# Edits to an antibody Fv modelled against ribosomal protein uS10

The starting design is an antibody Fv that lies across helices, strands and loops of small ribosomal subunit protein uS10 from Gluconacetobacter diazotrophicus. All structures and outcomes here are computational predictions, not experimental measurements.

Target sequence: MDNQNIRIRLKAYDHRVLDNSTKEIVNTAKRTGARVRGPIPLPTHIEKFTVNRSPHVDKKSREQFEIRTHRRLLDIVEPTPQTVDALMKLDLAAGVDVEIKL

Starting design: VH: EVQLVQSGAEVKKPGASVKVSCKASGYTFTRSAIHWVRQAPGQGLEWIGGILILYGRPYYRRKFQGRVTMTADTSTSTVYMELSSLRSEDTAVYYCAREERHLLSSGRYGLYWGQGTLVTVSS VL: DVQVTQSPSSLSASVGDRVTITCRSSQSLYLWAGKNRLSWYLHKPGKAPQLLIYDGSSRASGVPDRFSGSGSGTDFTLTISSLQPEDFATYYCLQFKDILFTFGQGTKVEIK

The two are predicted to dock like this:
């Protein structure tokens, strides 16, 4: 019996979609008999940039924008064959990126 | 069946704005994202941005930040893209596309595309 | 940000030729179990793009056997084993590992 943990890193620009997607994964794992560690929030990555709205050289027309990347870490412990099958069929909302390590 | 029906062709002058609509049917509108992609004459496909319908949260390519606004009306299952301060370079066919994303796959059905909307920007 | 670059930008070929198009990603697109977050699309003027390959190598429903996808991680290849008249089009790779997806620049396949 291969009882390897599944590590999932989730990223999104919107924390609400991230938390909802994390909840769906946690619920799926628990329903199939696995245990879950986390979700653990990881440091938010913040990227700032400036856009010049005016074609003329008017510094007052500048705008600053932020992109925040919210992240979560989740371990699925002692996944069952049902756990793996259910995760393979799980639909997630758009706007979430995942990275999976077995 | 999934359908995305876009508004008709538009002719605009430089400096104006255009608002293109995309009406969705055949699936649960609020569970997905709608993306906007354009193709200018002789150019490749260019992603403009997308909107997460459930939360009304748009995301724009940096090139378009400040000129584009995407909104959704859940009561009519319609997404709108408005592009302001139009230039001749904005002449293109604009597509809306529905994203379907799975945890463990790139999505066997891919994007579902609207029919396209030609926007012409000329003097 | 994940960048994808296609090569070549265009090519000329005859019906029956074997055609190879490559897509290179700035980051690994590997997901798991041989699946990658890369798709290939066919696009003809006046029509919406058509999905050919998903997960890096899986043929979409209704796509002829002459289309195949290969590669993993950062390097991907679309192969058309025997080019048909209907295959003259522009081909794009699409990555969706990033929160927001990006297309490659496109490869135009023209009749010689």
């Amino acid at each position: 019996m291969d009882n390897q943990n599944i590590r999932i890193r989730l990223k999104a620009y919107d924390h609400r979609v991230l938390d909802n997607s994390t909840k769906e994964i946690v619920n799926t794992a628990k329903r199939t008999g696995a245990r879950v560690r986390g979700p653990i929030p990881l440091p938010t990555h913040i990227e700032k940039f400036t856009v010049n709205r005016s074609p003329h050289v008017d510094k007052k027309s500048r705008e600053q924008f932020e992109i925040r990347t919210h992240r979560r870490l989740l371990d699925i412990v002692e996944p069952t064959p049902q756990t793996v099958d259910a995760l393979m069929k799980l639909d997630l909302a758009a706007g979430v990126d995942v990275e999976i390590k077995l | 069946e999934v359908q995305l029906v876009q508004s008709g062709a538009e002719v605009k002058k430089p400096g104006a704005s255009v608002k293109v609509s995309c009406k969705a049917s055949g699936y649960t509108f609020t569970r997905s994202a709608i993306h906007w992609v354009r193709q200018a004459p002789g150019q490749g496909l260019e992603w403009i941005g997308g909107i997460l319908i459930l939360y009304g949260r748009p995301y724009y390519r940096r090139k378009f930040q400040g000129r584009v606004t995407m909104t959704a009306d859940t009561s009519t299952s319609t997404v709108y893209m408005e592009l302001s301060s139009l230039r001749s370079e904005d002449t293109a066919v604009y597509y809306c596309a529905r994203e379907e994303r799975h945890l463990l796959s790139s999505g066997r059905y891919g994007l579902y595309w609207g029919q396209g909307t030609l926007v012409t920007v000329s003097s | 940000d994940v960048q994808v670059t296609q090569s070549p930008s265009s090519l000329s070929a005859s019906v029956g030729d074997r055609v190879t198009i490559t897509c290179r990603s700035s980051q690994s697109l590997y997901l798991w179990a041989g699946k990658n977050r890369l798709s290939w699309y066919l696009h003809k003027p006046g029509k919406a793009p058509q999905l050919l390959i998903y997960d890096g190598s899986s043929r979409a429903s209704g796509v002829p056997d002459r289309f195949s996808g290969s590669g993993s991680g950062t390097d991907f290849t679309l192969t058309i084993s025997s080019l048909q008249p209907e295959d003259f089009a522009t081909y794009y790779c699409l990555q969706f590992k990033d929160i927001l997806f990006t297309f490659g620049q496109g490869t135009k396949v023209e009749i010689k």

Numbering is sequential along each chain. Binder residues are marked VH or VL, and unmarked residues belong to the target.

In CDR-H3, VH Leu103 and VH Leu104 cover a hydrophobic patch formed by Ile25, Leu87, Met88, Leu92, Val98 and Ile100. CDR-H2 and CDR-L3 meet the loop around Tyr13 and Asp14, while CDR-L1 reaches Met88 and Asp97. In the framework, VH Arg62 pairs with Glu47 and joins VH Gln65 against Phe49.

Variant 1. VH Pro58 to Lys with VL Ala33 to Val scores below the starting design. Neither original residue has a steady target contact, and the variant cannot be placed reliably, so contacts do not explain the loss.

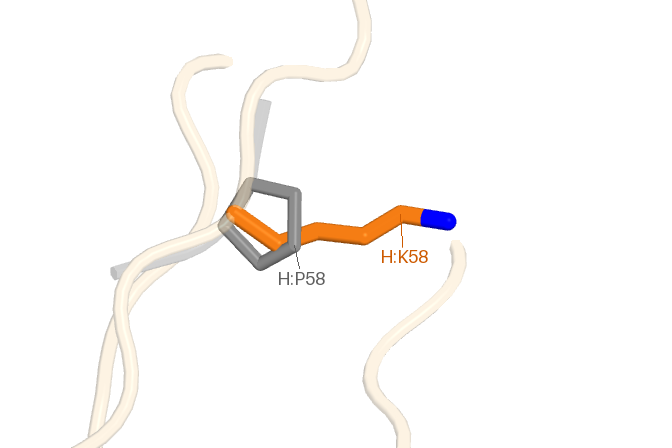
VH Pro58 to Lys, with the old side chain gray and the new one orange; target residues, blue in close-ups, are too distant to appear. Throughout, dashed lines are the polar contacts of just the one model drawn; the discussion ignores those that don't recur across predictions.

Variant 2. With VH His102 to Lys, computed binding goes up, and this variant becomes the incumbent. The histidine's hydrogen bond to Asp91 gives way to packing and a salt bridge, and VL Asp98 gains a salt bridge with Lys11. Lysine's flexible shape may matter as much as its charge.

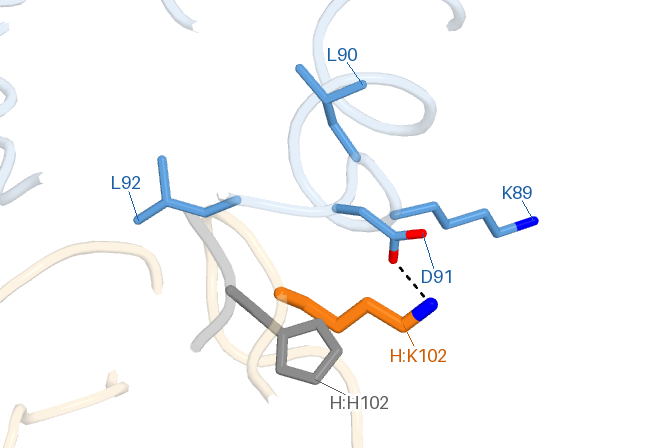
VH His102 to Lys, beside Lys89, Leu90, Asp91 and Leu92.

Variant 3. VH Lys102 to Tyr is a poorer predicted binder than the incumbent. The charge that pairs with Asp91 is removed, and no dependable pose emerges. A bulky ring may fit this part of CDR-H3 badly.

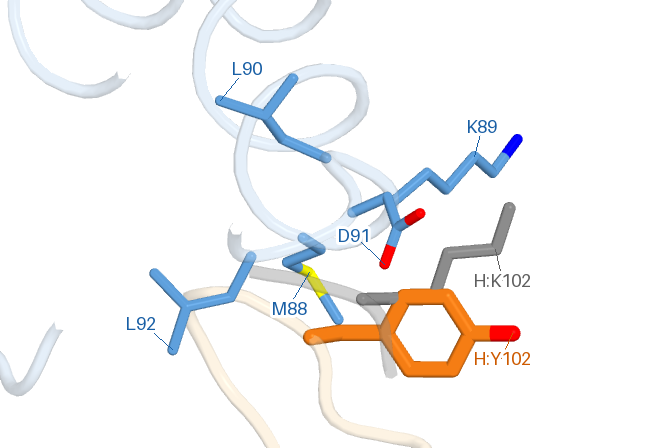
VH Lys102 to Tyr, with the target stretch from Met88 to Leu92.

Variant 4. VH Ser105 to Phe scores about level with the incumbent and is not kept. The serine has no steady contact, whereas the ring rests on Leu87, Met88 and Ile100. However, VH Arg101 loses its hydrogen bonds to Leu92 and Val96, which may cancel the benefit of added packing.

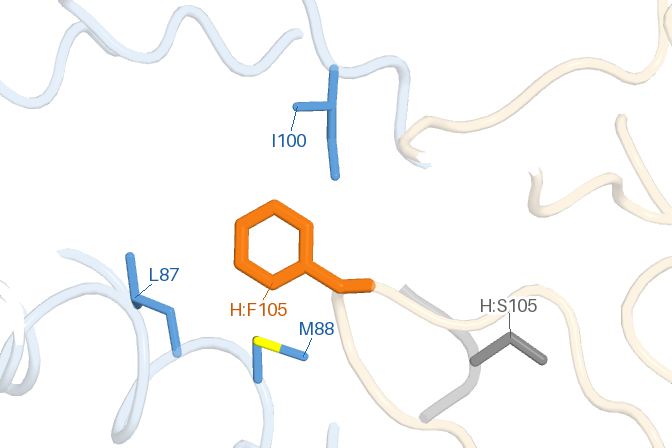
VH Ser105 to Phe near Leu87, Met88 and Ile100, with the old binder overlaid on the new pose.

Variant 5. VH Arg57 to Ile is probably disfavored by the calculation. In CDR-H2, arginine forms a salt bridge with Asp14 and a hydrogen bond to the Tyr13 backbone. Isoleucine only leans against Asp14, which suggests that this target loop prefers a hydrogen-bonding partner.

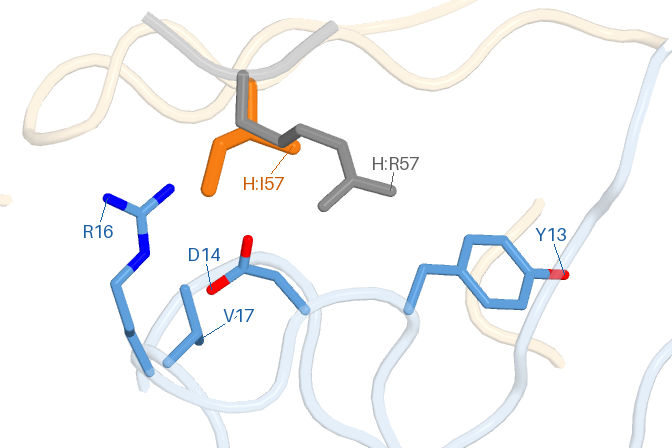
VH Arg57 to Ile, beside Tyr13, Asp14, Arg16 and Val17.

Variant 6. With VL Leu100 to Met, computed binding goes down. Both side chains lie against Tyr13, so the local contact does not explain the drop. Contacts shift elsewhere, including loss of the backbone hydrogen bond between VH Arg101 and Leu92.

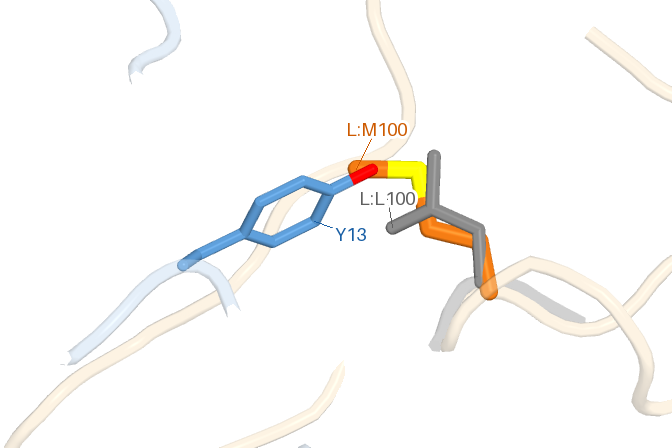
VL Leu100 to Met, next to Tyr13.

Variant 7. VH Ala33 to Ile together with VL Arg37 to Lys scores far below the incumbent. The alanine only grazes Ala94, while the arginine holds both the Asp97 side chain and the Val98 backbone. Lysine may be unable to bridge the two, or isoleucine may crowd the interface. No reliable pose emerges, and neither edit can be blamed alone.

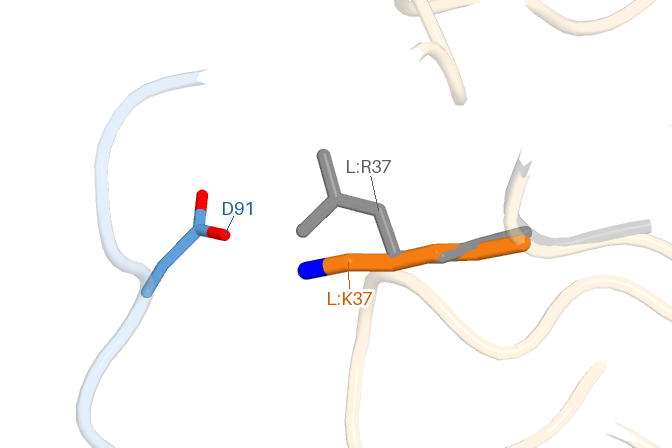
VL Arg37 to Lys, with Asp91 drawn and the old binder overlaid on the new pose.

Variant 8. VH Arg101 to Val is expected to be a far weaker binder. Arginine touches Leu92 and hydrogen-bonds to the backbones of Leu92 and Val96, but the valine variant cannot be placed with confidence. A short, branched side chain probably lacks the reach and may also distort CDR-H3.

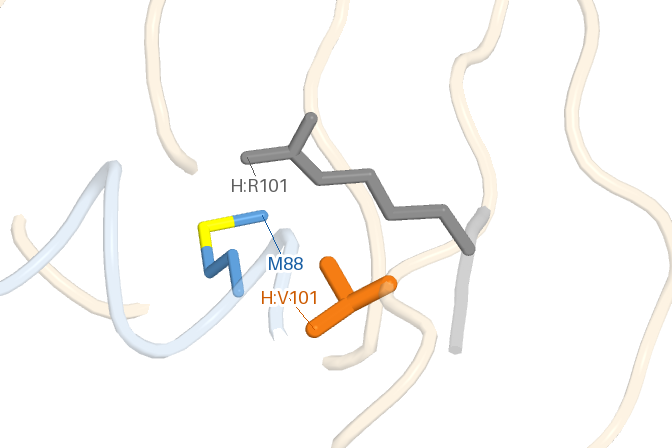
VH Arg101 to Val, with Met88 drawn and the old binder overlaid on the new pose.

Variant 9. VH Arg57 to Thr is slightly favored by the calculation and is carried forward. Threonine gives up the salt bridge and the bond to Tyr13, but still touches Asp14 and now hydrogen-bonds to it. A neutral donor may satisfy Asp14 without bringing positive charge near the target's Arg16.

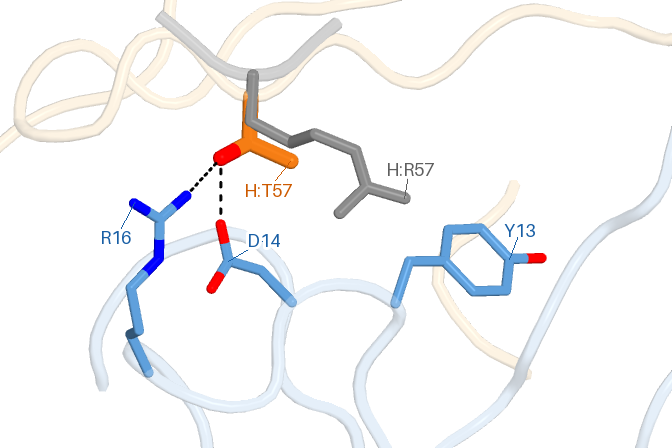
VH Arg57 to Thr, beside Tyr13, Asp14 and Arg16.

Variant 10. VH Thr57 to Lys scores below the new incumbent. Lysine touches Asp14 but forms neither threonine's hydrogen bond nor a salt bridge, and VH Tyr59 loses contact with Tyr13. A well-placed donor appears to count for more than opposite charge.

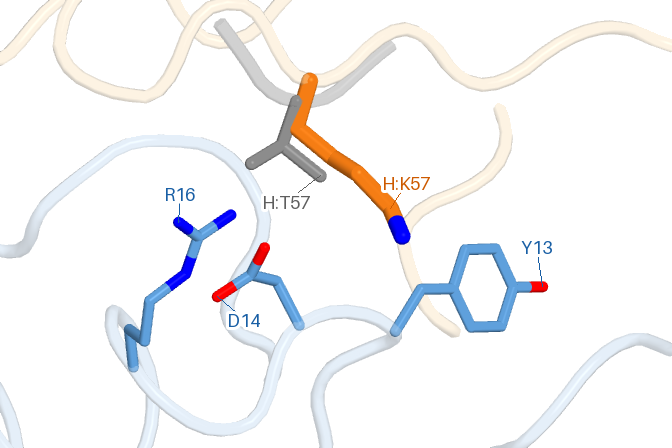
VH Thr57 to Lys, beside Tyr13, Asp14 and Arg16.

Variant 11. Changing VH Tyr55 to Trp gives a poorer predicted binder. Tyrosine lies along the helix at Arg16 and Val17 and hydrogen-bonds to Asn20; of these, tryptophan keeps only Arg16. The smaller ring with its hydroxyl seems the closer match to this helix.

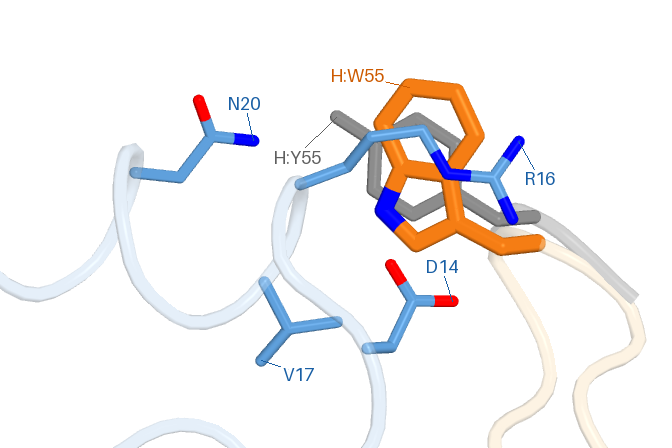
VH Tyr55 to Trp, with Asp14, Arg16, Val17 and Asn20.

Variant 12. VL Leu100 to Arg scores slightly above the incumbent and replaces it. Arginine preserves the CDR-L3 packing against Tyr13 and adds a hydrogen bond to it, a plausible source of the small gain. Nearby, Ala94 gains a backbone bond to VH Arg31 and loses contact with VH Leu52.

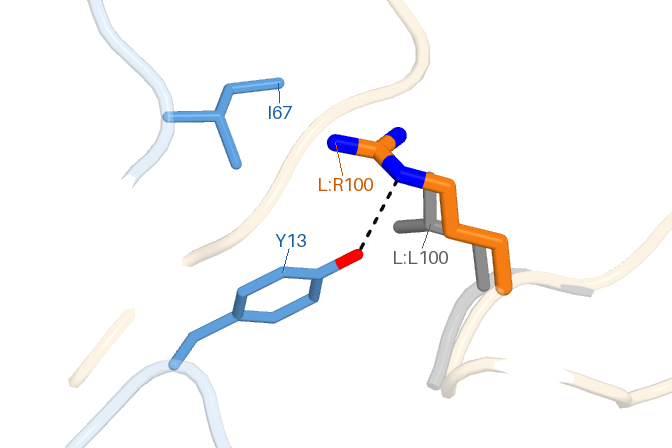
VL Leu100 to Arg, near Tyr13 and Ile67.

Variant 13. VL Trp32 to Tyr is disfavored by the calculation. In CDR-L1, tryptophan covers Ile100 and Leu102, whereas tyrosine meets Met88 and Leu102. The broader indole may suit this hydrophobic surface better, although VH Arg31 and VH Leu103 also lose contacts.

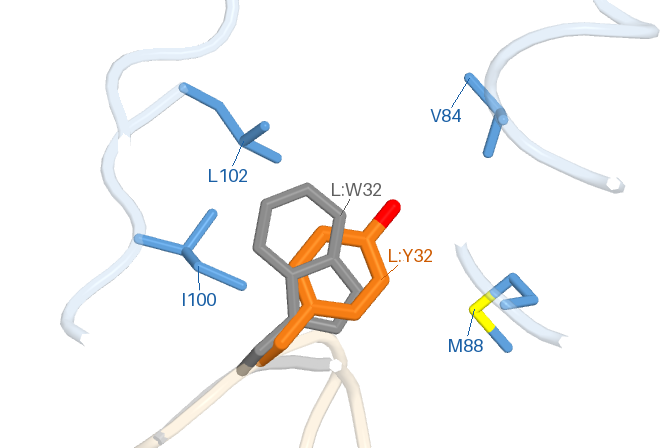
VL Trp32 to Tyr, with Val84, Met88, Ile100 and Leu102.

Variant 14. VH Lys102 to Met leaves computed binding about the same, so lysine stays. The salt bridge with Asp91 is replaced by hydrogen bonds from the methionine backbone to Asp91 and Leu92. VH Arg101 now pairs with Asp91, which may be why the lysine's charge is dispensable.

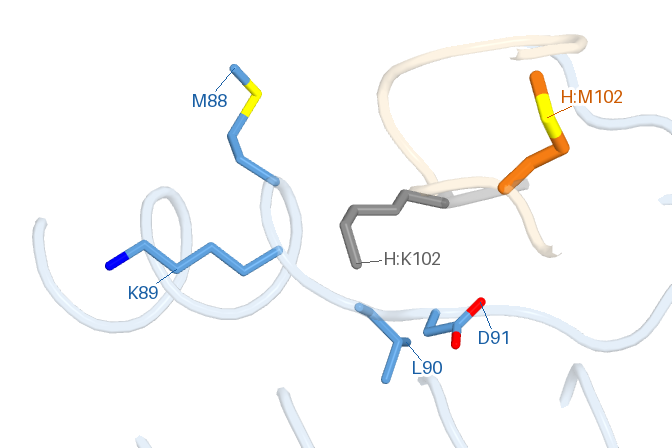
VH Lys102 to Met, with the target stretch from Met88 to Asp91.

Variant 15. VH Leu52 to Asn with VH Leu103 to Ile scores roughly even with the incumbent, and neither edit is kept. Asparagine trades contact with Gly95 for packing against Ala94 and a hydrogen bond to its backbone. Isoleucine keeps Ile25, Val98 and the backbone bond to Leu90, but no longer nestles against Leu87, Leu90 or Leu92. A gain may offset a loss, or both edits may be neutral.

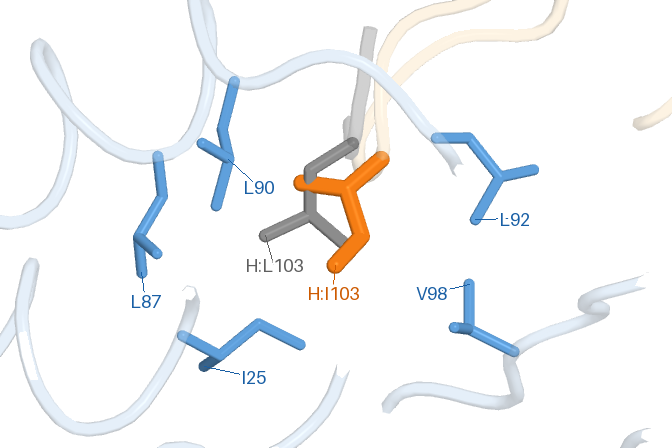
VH Leu103 to Ile, among Ile25, Leu87, Leu90, Leu92 and Val98.

Variant 16. VH Leu54 to Glu with VL Ile99 to Met is a better predicted binder, and both edits are carried forward. VH position 54 only brushes Asn20, before and after. Methionine retains Ala12, Tyr13 and Gly95 and extends to Lys11, Val96 and Asp97. That wider packing is a plausible contributor, but the edits are not tested separately.

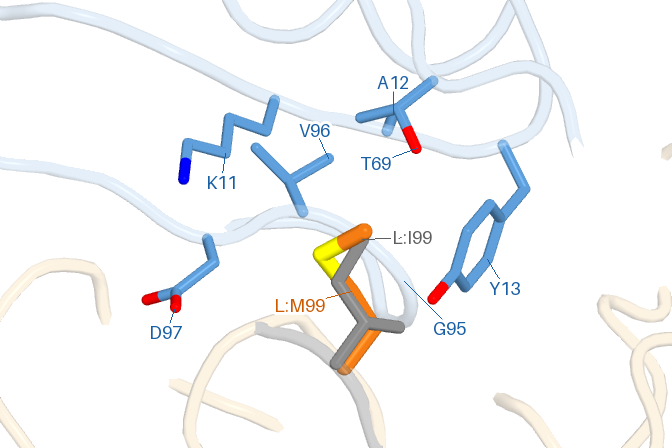
VL Ile99 to Met, with Lys11 to Tyr13 and Gly95 to Asp97 of the target.

Variant 17. With VH Leu104 to Tyr, computed binding is essentially unchanged, and the incumbent stands. Leucine touches Leu87, Met88 and Ile100, but tyrosine reaches only Met88. New contacts from VH Arg101 to Leu92 and Ala93 may compensate.

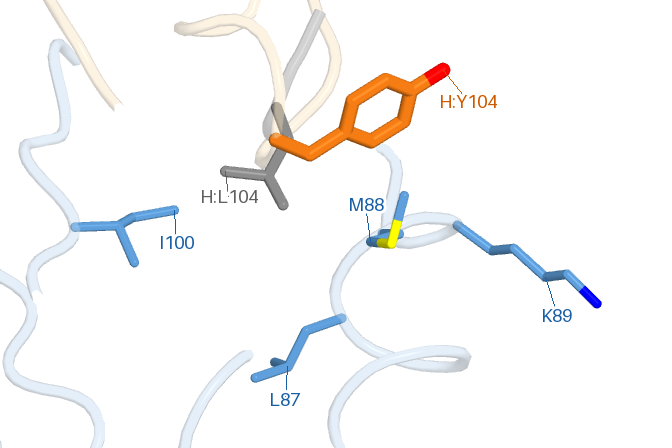
VH Leu104 to Tyr, near Leu87, Met88, Lys89 and Ile100.

The best design of the series is variant 16, which scores far above the start and has a moderately confident predicted interface. It carries VH Leu54 to Glu, VH Arg57 to Thr, VH His102 to Lys, VL Ile99 to Met and VL Leu100 to Arg.

Final design: VH: EVQLVQSGAEVKKPGASVKVSCKASGYTFTRSAIHWVRQAPGQGLEWIGGILIEYGTPYYRRKFQGRVTMTADTSTSTVYMELSSLRSEDTAVYYCAREERKLLSSGRYGLYWGQGTLVTVSS VL: DVQVTQSPSSLSASVGDRVTITCRSSQSLYLWAGKNRLSWYLHKPGKAPQLLIYDGSSRASGVPDRFSGSGSGTDFTLTISSLQPEDFATYYCLQFKDMRFTFGQGTKVEIK

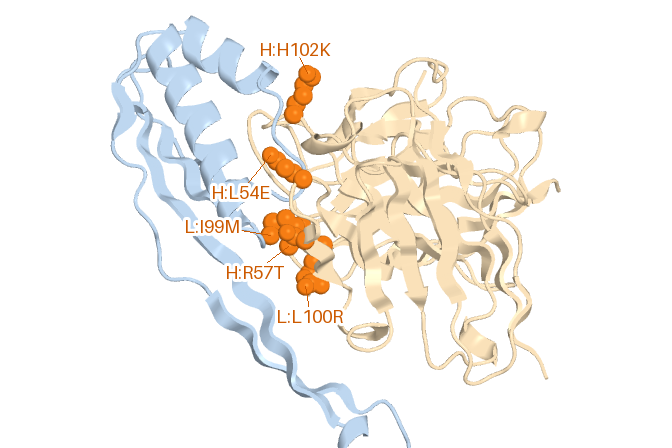
The final complex, with the target pale blue, the binder pale orange and side chains that differ from the start as orange spheres.

The predictions favor a binder that covers the target's hydrophobic surface and hydrogen-bonds to the exposed backbone beside it. VH Leu103, VH Leu104 and VL Trp32 supply the cover, and aromatic rings at VH 104 or VH 105 bring no net gain. VH Arg101 and VL Arg37 bond to the backbone at Val96 and Val98. The largest losses follow their replacement, though the latter is tested only in a pair. VH 102 does best with a long, flexible side chain, lysine or methionine.

Around Tyr13 and Asp14, the calculation prefers tyrosine at VH 55, a small hydrogen-bond donor at VH 57 and, slightly, arginine at VL 100. Methionine at VL 99 is favored in combination with glutamate at VH 54. The predictions argue against rings at VH 102, valine at VH 101, tryptophan at VH 55, tyrosine at VL 32, methionine at VL 100, and lysine or probably isoleucine at VH 57.